Sequence variants of a nanobody against a protein adenylyltransferase

The target is a protein adenylyltransferase, or possibly one domain of it: MKNKEIEDIKKKILKILKKNKVVRAGIFGSFARGEQRKNSDIDILIETSRPLGFEFVGIQFELEDKLGKKVDLLTYKSIHPLLRERILNEEIRII

The starting binder is a nanobody (VHH) of 121 residues: AVQLQASGGGFVQPGGSLRLSCAASGFTVIDYEMGWFRQAPGKEREFVSSISAGDGTTYYADSVKGRFTISRDNSKNTVYLQMNSLRAEDTATYYCARRNYEVSSAINVYWGQGTQVTVSS

Co-folded model of the target and the binder:
């Protein structure tokens, strides 16, 4: 069940990610662990080919519009140090 | 107190032009990345344009490139969005925004109040 939902999410957003020069992406959090509820946020990690300012905030909104859910968008560099190993171990890569 | 006052919206026919203004107080606009977002009914806010702190490098959403120009006047502490060749799909509330840090999330954005732009025959 979680793999199908992850694949559905990937299909919906891959074009947005490619348009925005995303070079690495993954899903973490409750969706990656299969613990999501109807109103769960989707936690997404991305890496872009260059640092982004307000364009990053724009990507978050674009993903939310496409998915109809709140998206917590993080970069790999911004993962809190105390959580980094846990998050990367649970991550499901989509790019 | 930090304030962003957006103005200059209105009704305009397709193909027309408007200039939006964002007067800032409580901080100096050159020190921050400043930007414009817009929100149509039933949608999330979308990125329109930004201007970097310091050197003033500009960025634009693909949908507005060549039609919109962001600029700032540091002596008036004001950011502008010149909107030319307006289309119906540009109809939205336009928000001026300041980004506080390099952390790229909405929680570090100070939002101004919006100004309505309506493009209609």
């Amino acid at each position: 069940m979680k793999n199908k939902e992850i694949e559905d999410i990937k299909k919906k957003i891959l074009k947005i990610l490619k348009k925005n020069k995303v070079v690495r992406a993954g899903i973490f959090g409750s969706f990656a662990r299969g613990e999501q509820r109807k109103n769960s946020d989707i936690d997404i990690l991305i890496e872009t080919s260059r640092p982004l300012g307000f364009e990053f905030v724009g990507i978050q909104f674009e993903l939310e519009d496409k998915l109809g859910k709140k998206v917590d968008l993080l970069t790999y560099k911004s993962i809190h140090p105390l959580l980094r190993e846990r998050i990367l171990n649970e991550e499901i890569r989509i790019i | 107190a930090v304030q962003l006052q957006a103005s200059g919206g209105g009704f305009v026919q397709p193909g027309g032009s408007l200039r939006l203004s964002c007067a800032a107080s409580g901080f100096t606009v050159i020190d921050y990345e400043m930007g414009w977002f817009r929100q149509a009914p039933g949608k999330e806010r979308e990125f329109v344009s930004s201007i970097s702190a310091g050197d003033g490098t500009t960025y634009y959403a693909d949908s507005v490139k060549g039609r919109f120009t962001i600029s700032r006047d540091n002596s008036k502490n004001t950011v502008y969005l010149q909107m030319n060749s307006l289309r119906a799909e540009d109809t939205a509330t336009y928000y001026c925004a300041r980004r506080n840090y390099e952390v790229s999330s909405a929680i570090n954005v100070y939002w101004g109040q919006g100004t309505q732009v309506t493009v209609s025959s």

Residues are numbered sequentially along each chain, not by an antibody scheme. Every structure and every effect on binding described here is computed by a predictive model, and none is measured.

The site is a helical stretch of the target from F54 to D65, together with the loop residues R50, L52, G53 and K70. In the starting complex, target F54 is surrounded by binder residues E33, F37, F47, S50, A97, R99 and V109, and E33 also hydrogen bonds to its backbone. Two turns along the helix, target F61 meets the binder's framework residues F37, E44, R45 and W111. Each step alters the best design so far, which we call the template, and is judged against it.

Step 1. What does I107E do to how well the binder recognises the target? Prediction: recognition improves. In the binder's CDR3, I107 has no stable partner on the target, whereas E107 forms a salt bridge with target K70. Next door, binder A106 gains a contact with target F61. The likely benefit is that an idle hydrophobic side chain gives way to a negative charge within reach of a lysine. I107E is carried into the template.

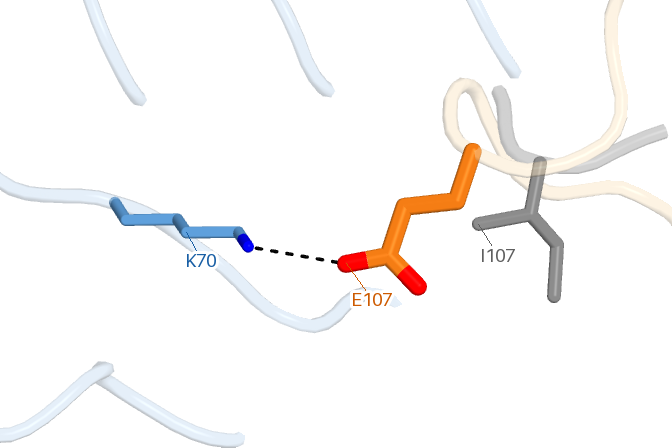
Binder substitution I107E beside target K70, with the old side chain in gray, the new one in orange and the target residue in blue. Here and below, any dashes link polar atoms that lie close in one sampled model; only those that persist from model to model count as bonds in the text.

Step 2. Does the E33L variant retain less affinity than the template? Prediction: yes, far less. E33, in CDR1, lies against target G53 and F54 and hydrogen bonds to the F54 backbone. With leucine there, the binder cannot be placed reliably, so we have no new contacts to read. Leucine is of broadly similar size but has no side-chain oxygen, which suggests that the hydrogen bond matters. The template keeps E33.

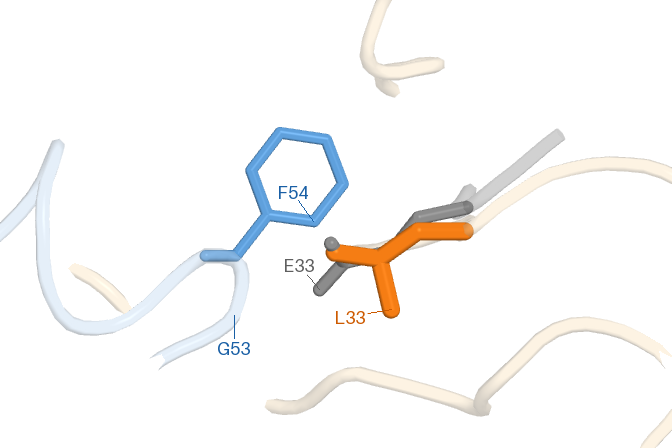
Binder substitution E33L, with target G53 and F54.

Step 3. Would you say that E33F weakens or strengthens the binder's grip? Prediction: it weakens it greatly. The glutamate's contacts with target G53 and F54 give way to a complex too uncertain to interpret. An aromatic ring might seem a natural partner for F54, but, like leucine, it cannot replace the hydrogen bond to the backbone. The template is unchanged.

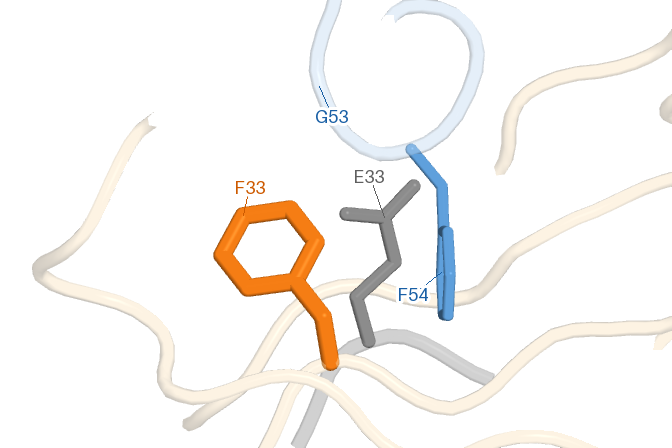
Binder substitution E33F, with target G53 and F54.

Step 4. What is the consequence of R99A for binding? Prediction: none, or very nearly. R99 in CDR3 rests on target G53 and F54, while alanine reaches only F54. Binder S104 also loses its contact with target F56. We can infer that neither the arginine's charge nor its length is essential here. With no clear gain, the template keeps R99.

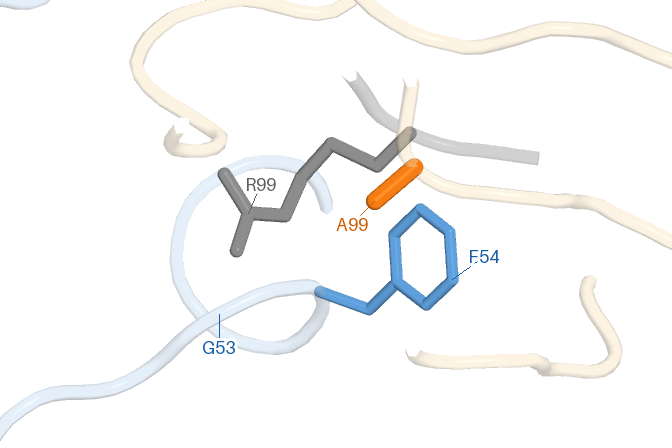
Binder substitution R99A near target G53 and F54.

Step 5. How do S50L and A97M together affect recognition? Prediction: recognition suffers badly. Binder S50 in CDR2 and A97 in CDR3 are both small, and both touch target F54. The variant has no dependable binding geometry. Two larger side chains may leave too little room for the target's ring, although we cannot divide the blame between them. Neither is kept.

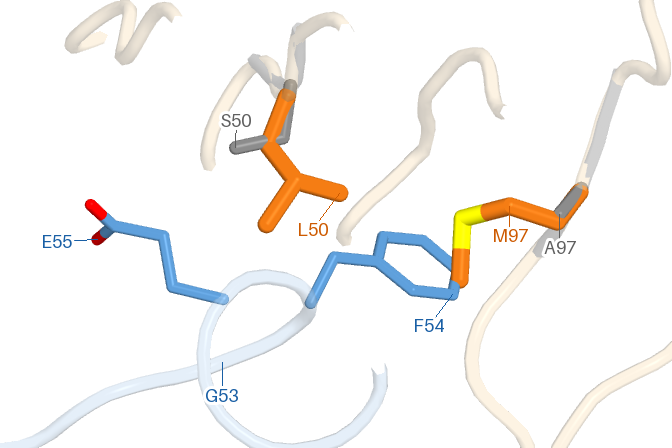
Binder substitutions S50L and A97M with target G53, F54 and E55, the variant laid onto the earlier design's pose.

Step 6. Is affinity lower with S105M than in the template? Prediction: yes, it is lower. S105 in CDR3 only grazes target V57 and Q60, and methionine finds no lasting contact at all. Binder A106 also loses its hold on target F61. The longer side chain perhaps shifts this part of the loop, so that a residue with little contact of its own affects its neighbour's. S105 stays.

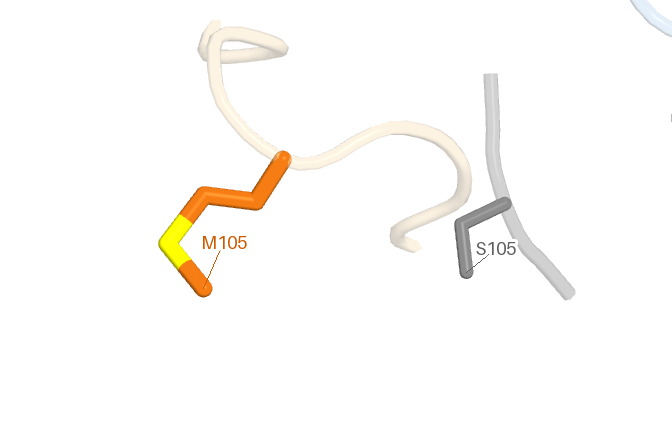
Binder substitution S105M, with the old binder laid onto the new pose and no target residue close enough to be drawn.

Step 7. Does the pair E33N and S50H tighten or loosen the grip? Prediction: it loosens it severely. In the template both binder residues touch target F54, and E33 also touches G53; for the variant, no trustworthy arrangement emerges. Asparagine can form hydrogen bonds but is neutral and shorter than glutamate, while histidine adds bulk beside the target's ring. Either or both could be responsible, and the template takes neither.

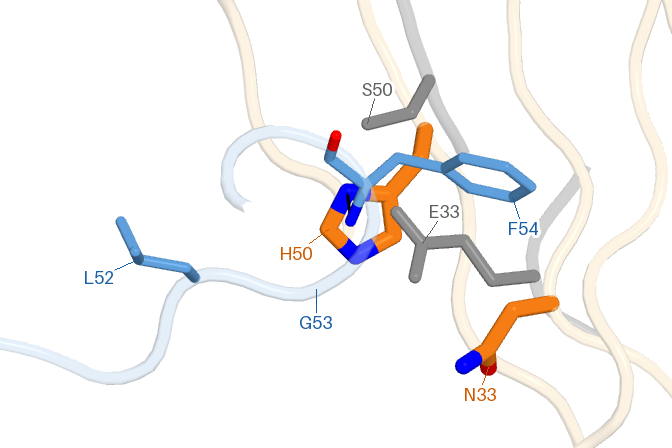
Binder substitutions E33N and S50H, with target L52, G53 and F54.

Step 8. Which verdict describes the effect of E33A on binding? Prediction: decline, and a steep one. Alanine removes the carboxylate and most of the side chain that lies along target G53 and F54, and the binder's position becomes uncertain. Since a small residue fares as poorly as leucine and phenylalanine, crowding alone is an unlikely explanation. Loss of the glutamate's polar contact fits all three. E33 remains.

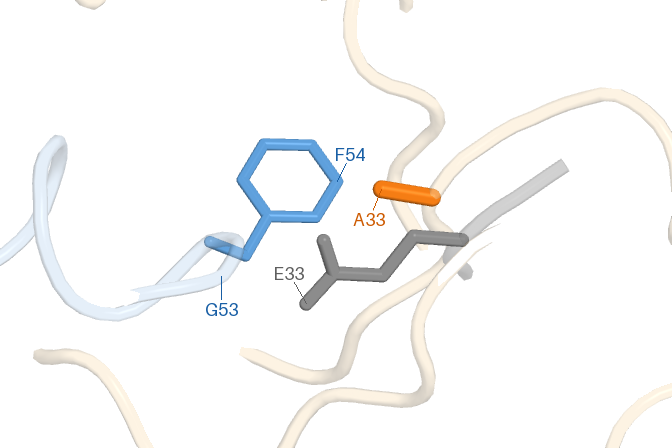
Binder substitution E33A beside target G53 and F54.

Step 9. What happens to recognition when M34Q is combined with V109L? Prediction: it suffers heavily. M34 in CDR1 just brushes target F54, and V109 in CDR3 sits against it. The variant's contacts cannot be assigned with confidence. A methionine at this position usually points into a nanobody's core, where glutamine could be disruptive, and leucine could crowd F54. This step does not separate those possibilities, and both substitutions are dropped.

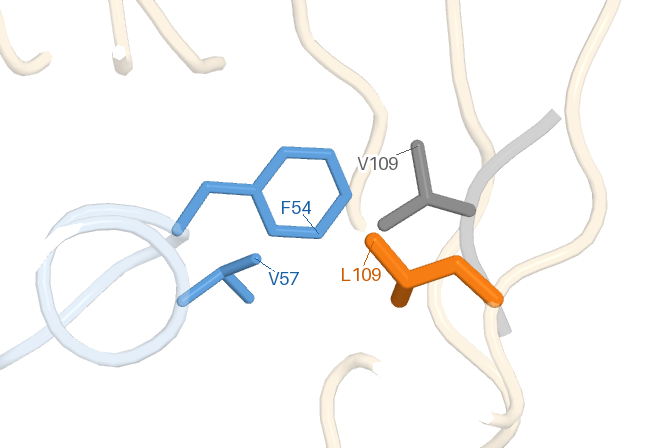
Binder substitution V109L, with target F54 and V57.

Step 10. Does a variant with E33G and S105N hold less affinity than the template? Prediction: yes, much less. Glycine leaves no side chain to bond with the backbone of target F54, and asparagine replaces a serine lightly touching target V57 and Q60. There is no reliable complex to inspect. The outcome agrees with the other replacements of E33, but S105N may contribute too. The template stands.

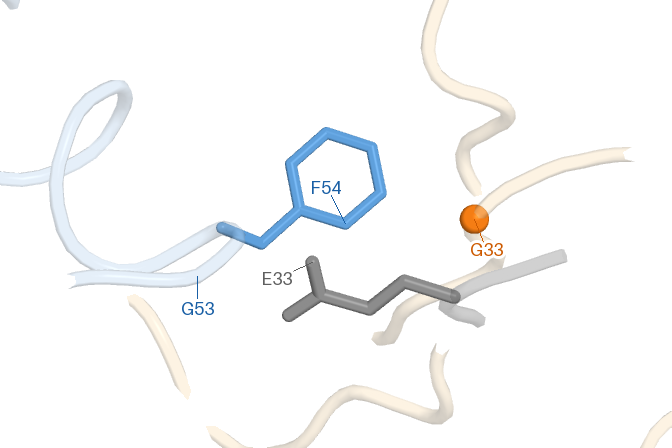
Binder substitution E33G near target G53 and F54.

Step 11. Can you tell whether R98M strengthens or weakens the grip? Prediction: neither, the grip is essentially unchanged. At this CDR3 position, arginine and methionine alike make only glancing contact with target F54. The positive charge therefore seems to contribute little to the interface. The template retains R98.

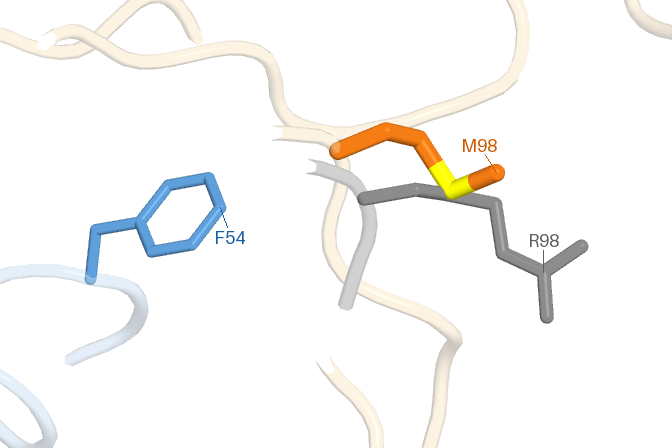
Binder substitution R98M, with target F54.

Step 12. Given just one word, how would you describe what G35K does to binding? Prediction: decline, by a wide margin. G35 in CDR1 is at the very limit of contact with target F54, and with lysine there the binder finds no well-defined placement. Glycine's contribution may be the space it leaves, which a long, charged side chain would take from the target's ring. G35 is kept.

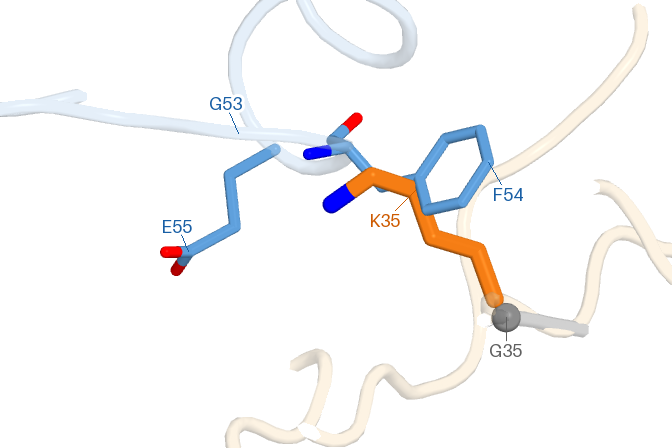
Binder substitution G35K with target G53, F54 and E55, the variant superimposed on the earlier design's pose.

Step 13. How does S104I change the binder's recognition of the target? Prediction: recognition improves. S104 in CDR3 already touches target F56, and isoleucine keeps that partner, while binder V109 gains a contact with target V57. A branched hydrocarbon probably covers the aromatic ring better than a small, polar serine does. S104I joins I107E in the template.

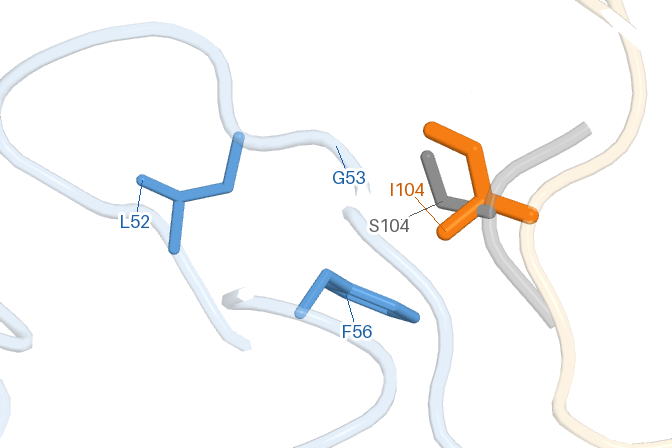
Binder substitution S104I, with target L52, G53 and F56.

Step 14. Do Y59R and V109T together leave the binder with less affinity than the template? Prediction: no, it holds far more. In CDR2, R59 lies against target R50 and E55, as the tyrosine does in the template. In CDR3, T109 keeps the valine's contact with target F54 but not the one with V57. Elsewhere, binder I104 now reaches target G53 and V57, the backbone of binder A106 hydrogen bonds to target Q60, and binder R99 lets go of target G53. Arginine may suit the acidic E55, but no salt bridge appears, and it brings a positive charge close to target R50. The local contacts thus do not readily explain the gain, which may come from a resettling of CDR3. Neither substitution can be credited alone, and both enter the template.

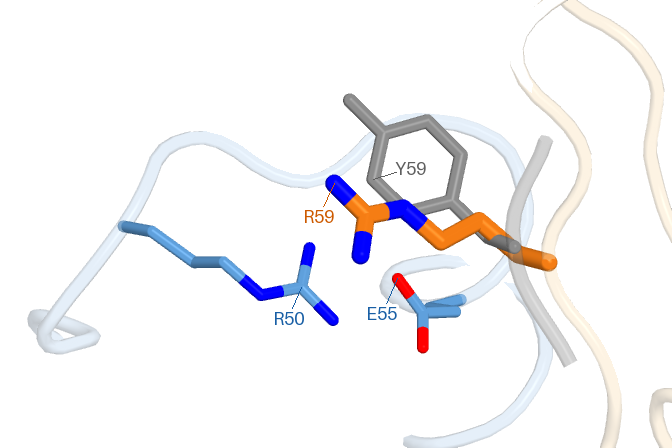
Binder substitution Y59R, with target R50 and E55.

Step 15. Would T109F make the grip firmer or weaker? Prediction: far weaker. Binder T109 fits against target F54, but with phenylalanine the complex is no longer well defined. Valine and threonine, both compact and branched close to the backbone, are accommodated here, so the large ring probably lacks room. The earlier variant containing V109L is consistent with that reading, though it carries a second substitution. T109 stays.

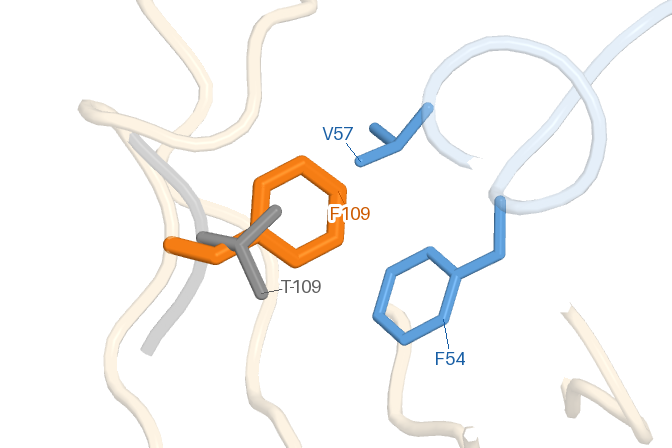
Binder substitution T109F beside target F54 and V57.

Step 16. What follows for binding from G35R? Prediction: decline, and a large one. The glycine's faint contact with target F54 gives way to a binder that cannot be positioned with any confidence. Arginine and lysine are both long and positive, so we cannot separate size from charge, but both outcomes suggest that this spot needs to stay open. The template keeps G35.

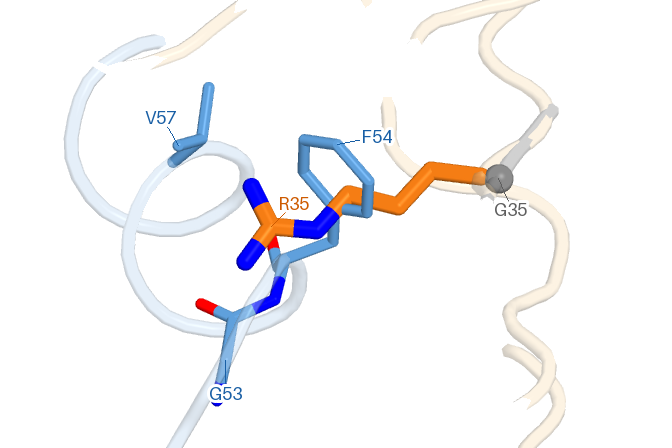
Binder substitution G35R with target G53, F54 and V57, the variant placed on the earlier design's pose.

The best design of the series carries Y59R, S104I, I107E and V109T: AVQLQASGGGFVQPGGSLRLSCAASGFTVIDYEMGWFRQAPGKEREFVSSISAGDGTTRYADSVKGRFTISRDNSKNTVYLQMNSLRAEDTATYYCARRNYEVISAENTYWGQGTQVTVSS

It ranks far above the starting design, and its interface is predicted with confidence.

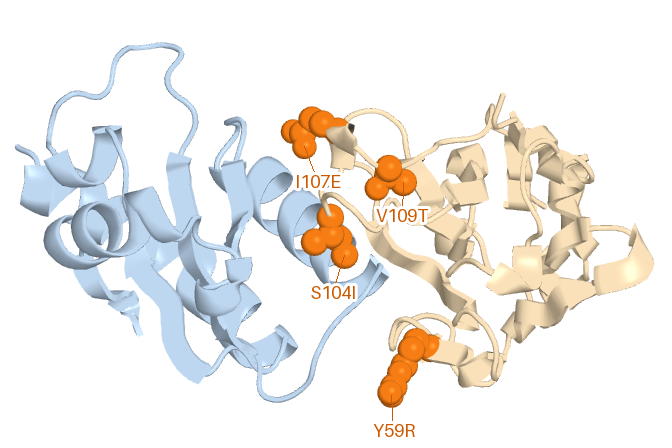
The whole final complex, with the target in pale blue, the binder in pale orange and the side chains that differ from the start as orange spheres.

So what does this target want from a binder? The predictions favor a close but uncrowded pocket around target F54. That means glutamate at binder position 33 to hydrogen bond with the target's backbone, glycine at 35, a compact threonine or valine at 109, and probably small residues at 50 and 97, which are changed only in combinations. Binder F37 and F47 complete the pocket, and F37, E44, R45 and W111 cover target F61, although no step tests these framework residues.

Around that core, the predictions favor a hydrophobic isoleucine at binder position 104 against target F56, an acidic side chain at 107 facing target K70, and a CDR3 that keeps A106 near target Q60 and F61, with serine preferred to methionine at 105. Binder R59 and T109 are favored as a pair, while positions 98 and 99 each tolerate the one replacement tried. What the predictions advise against most strongly is giving up binder E33 or putting bulky side chains into the space that target F54 occupies.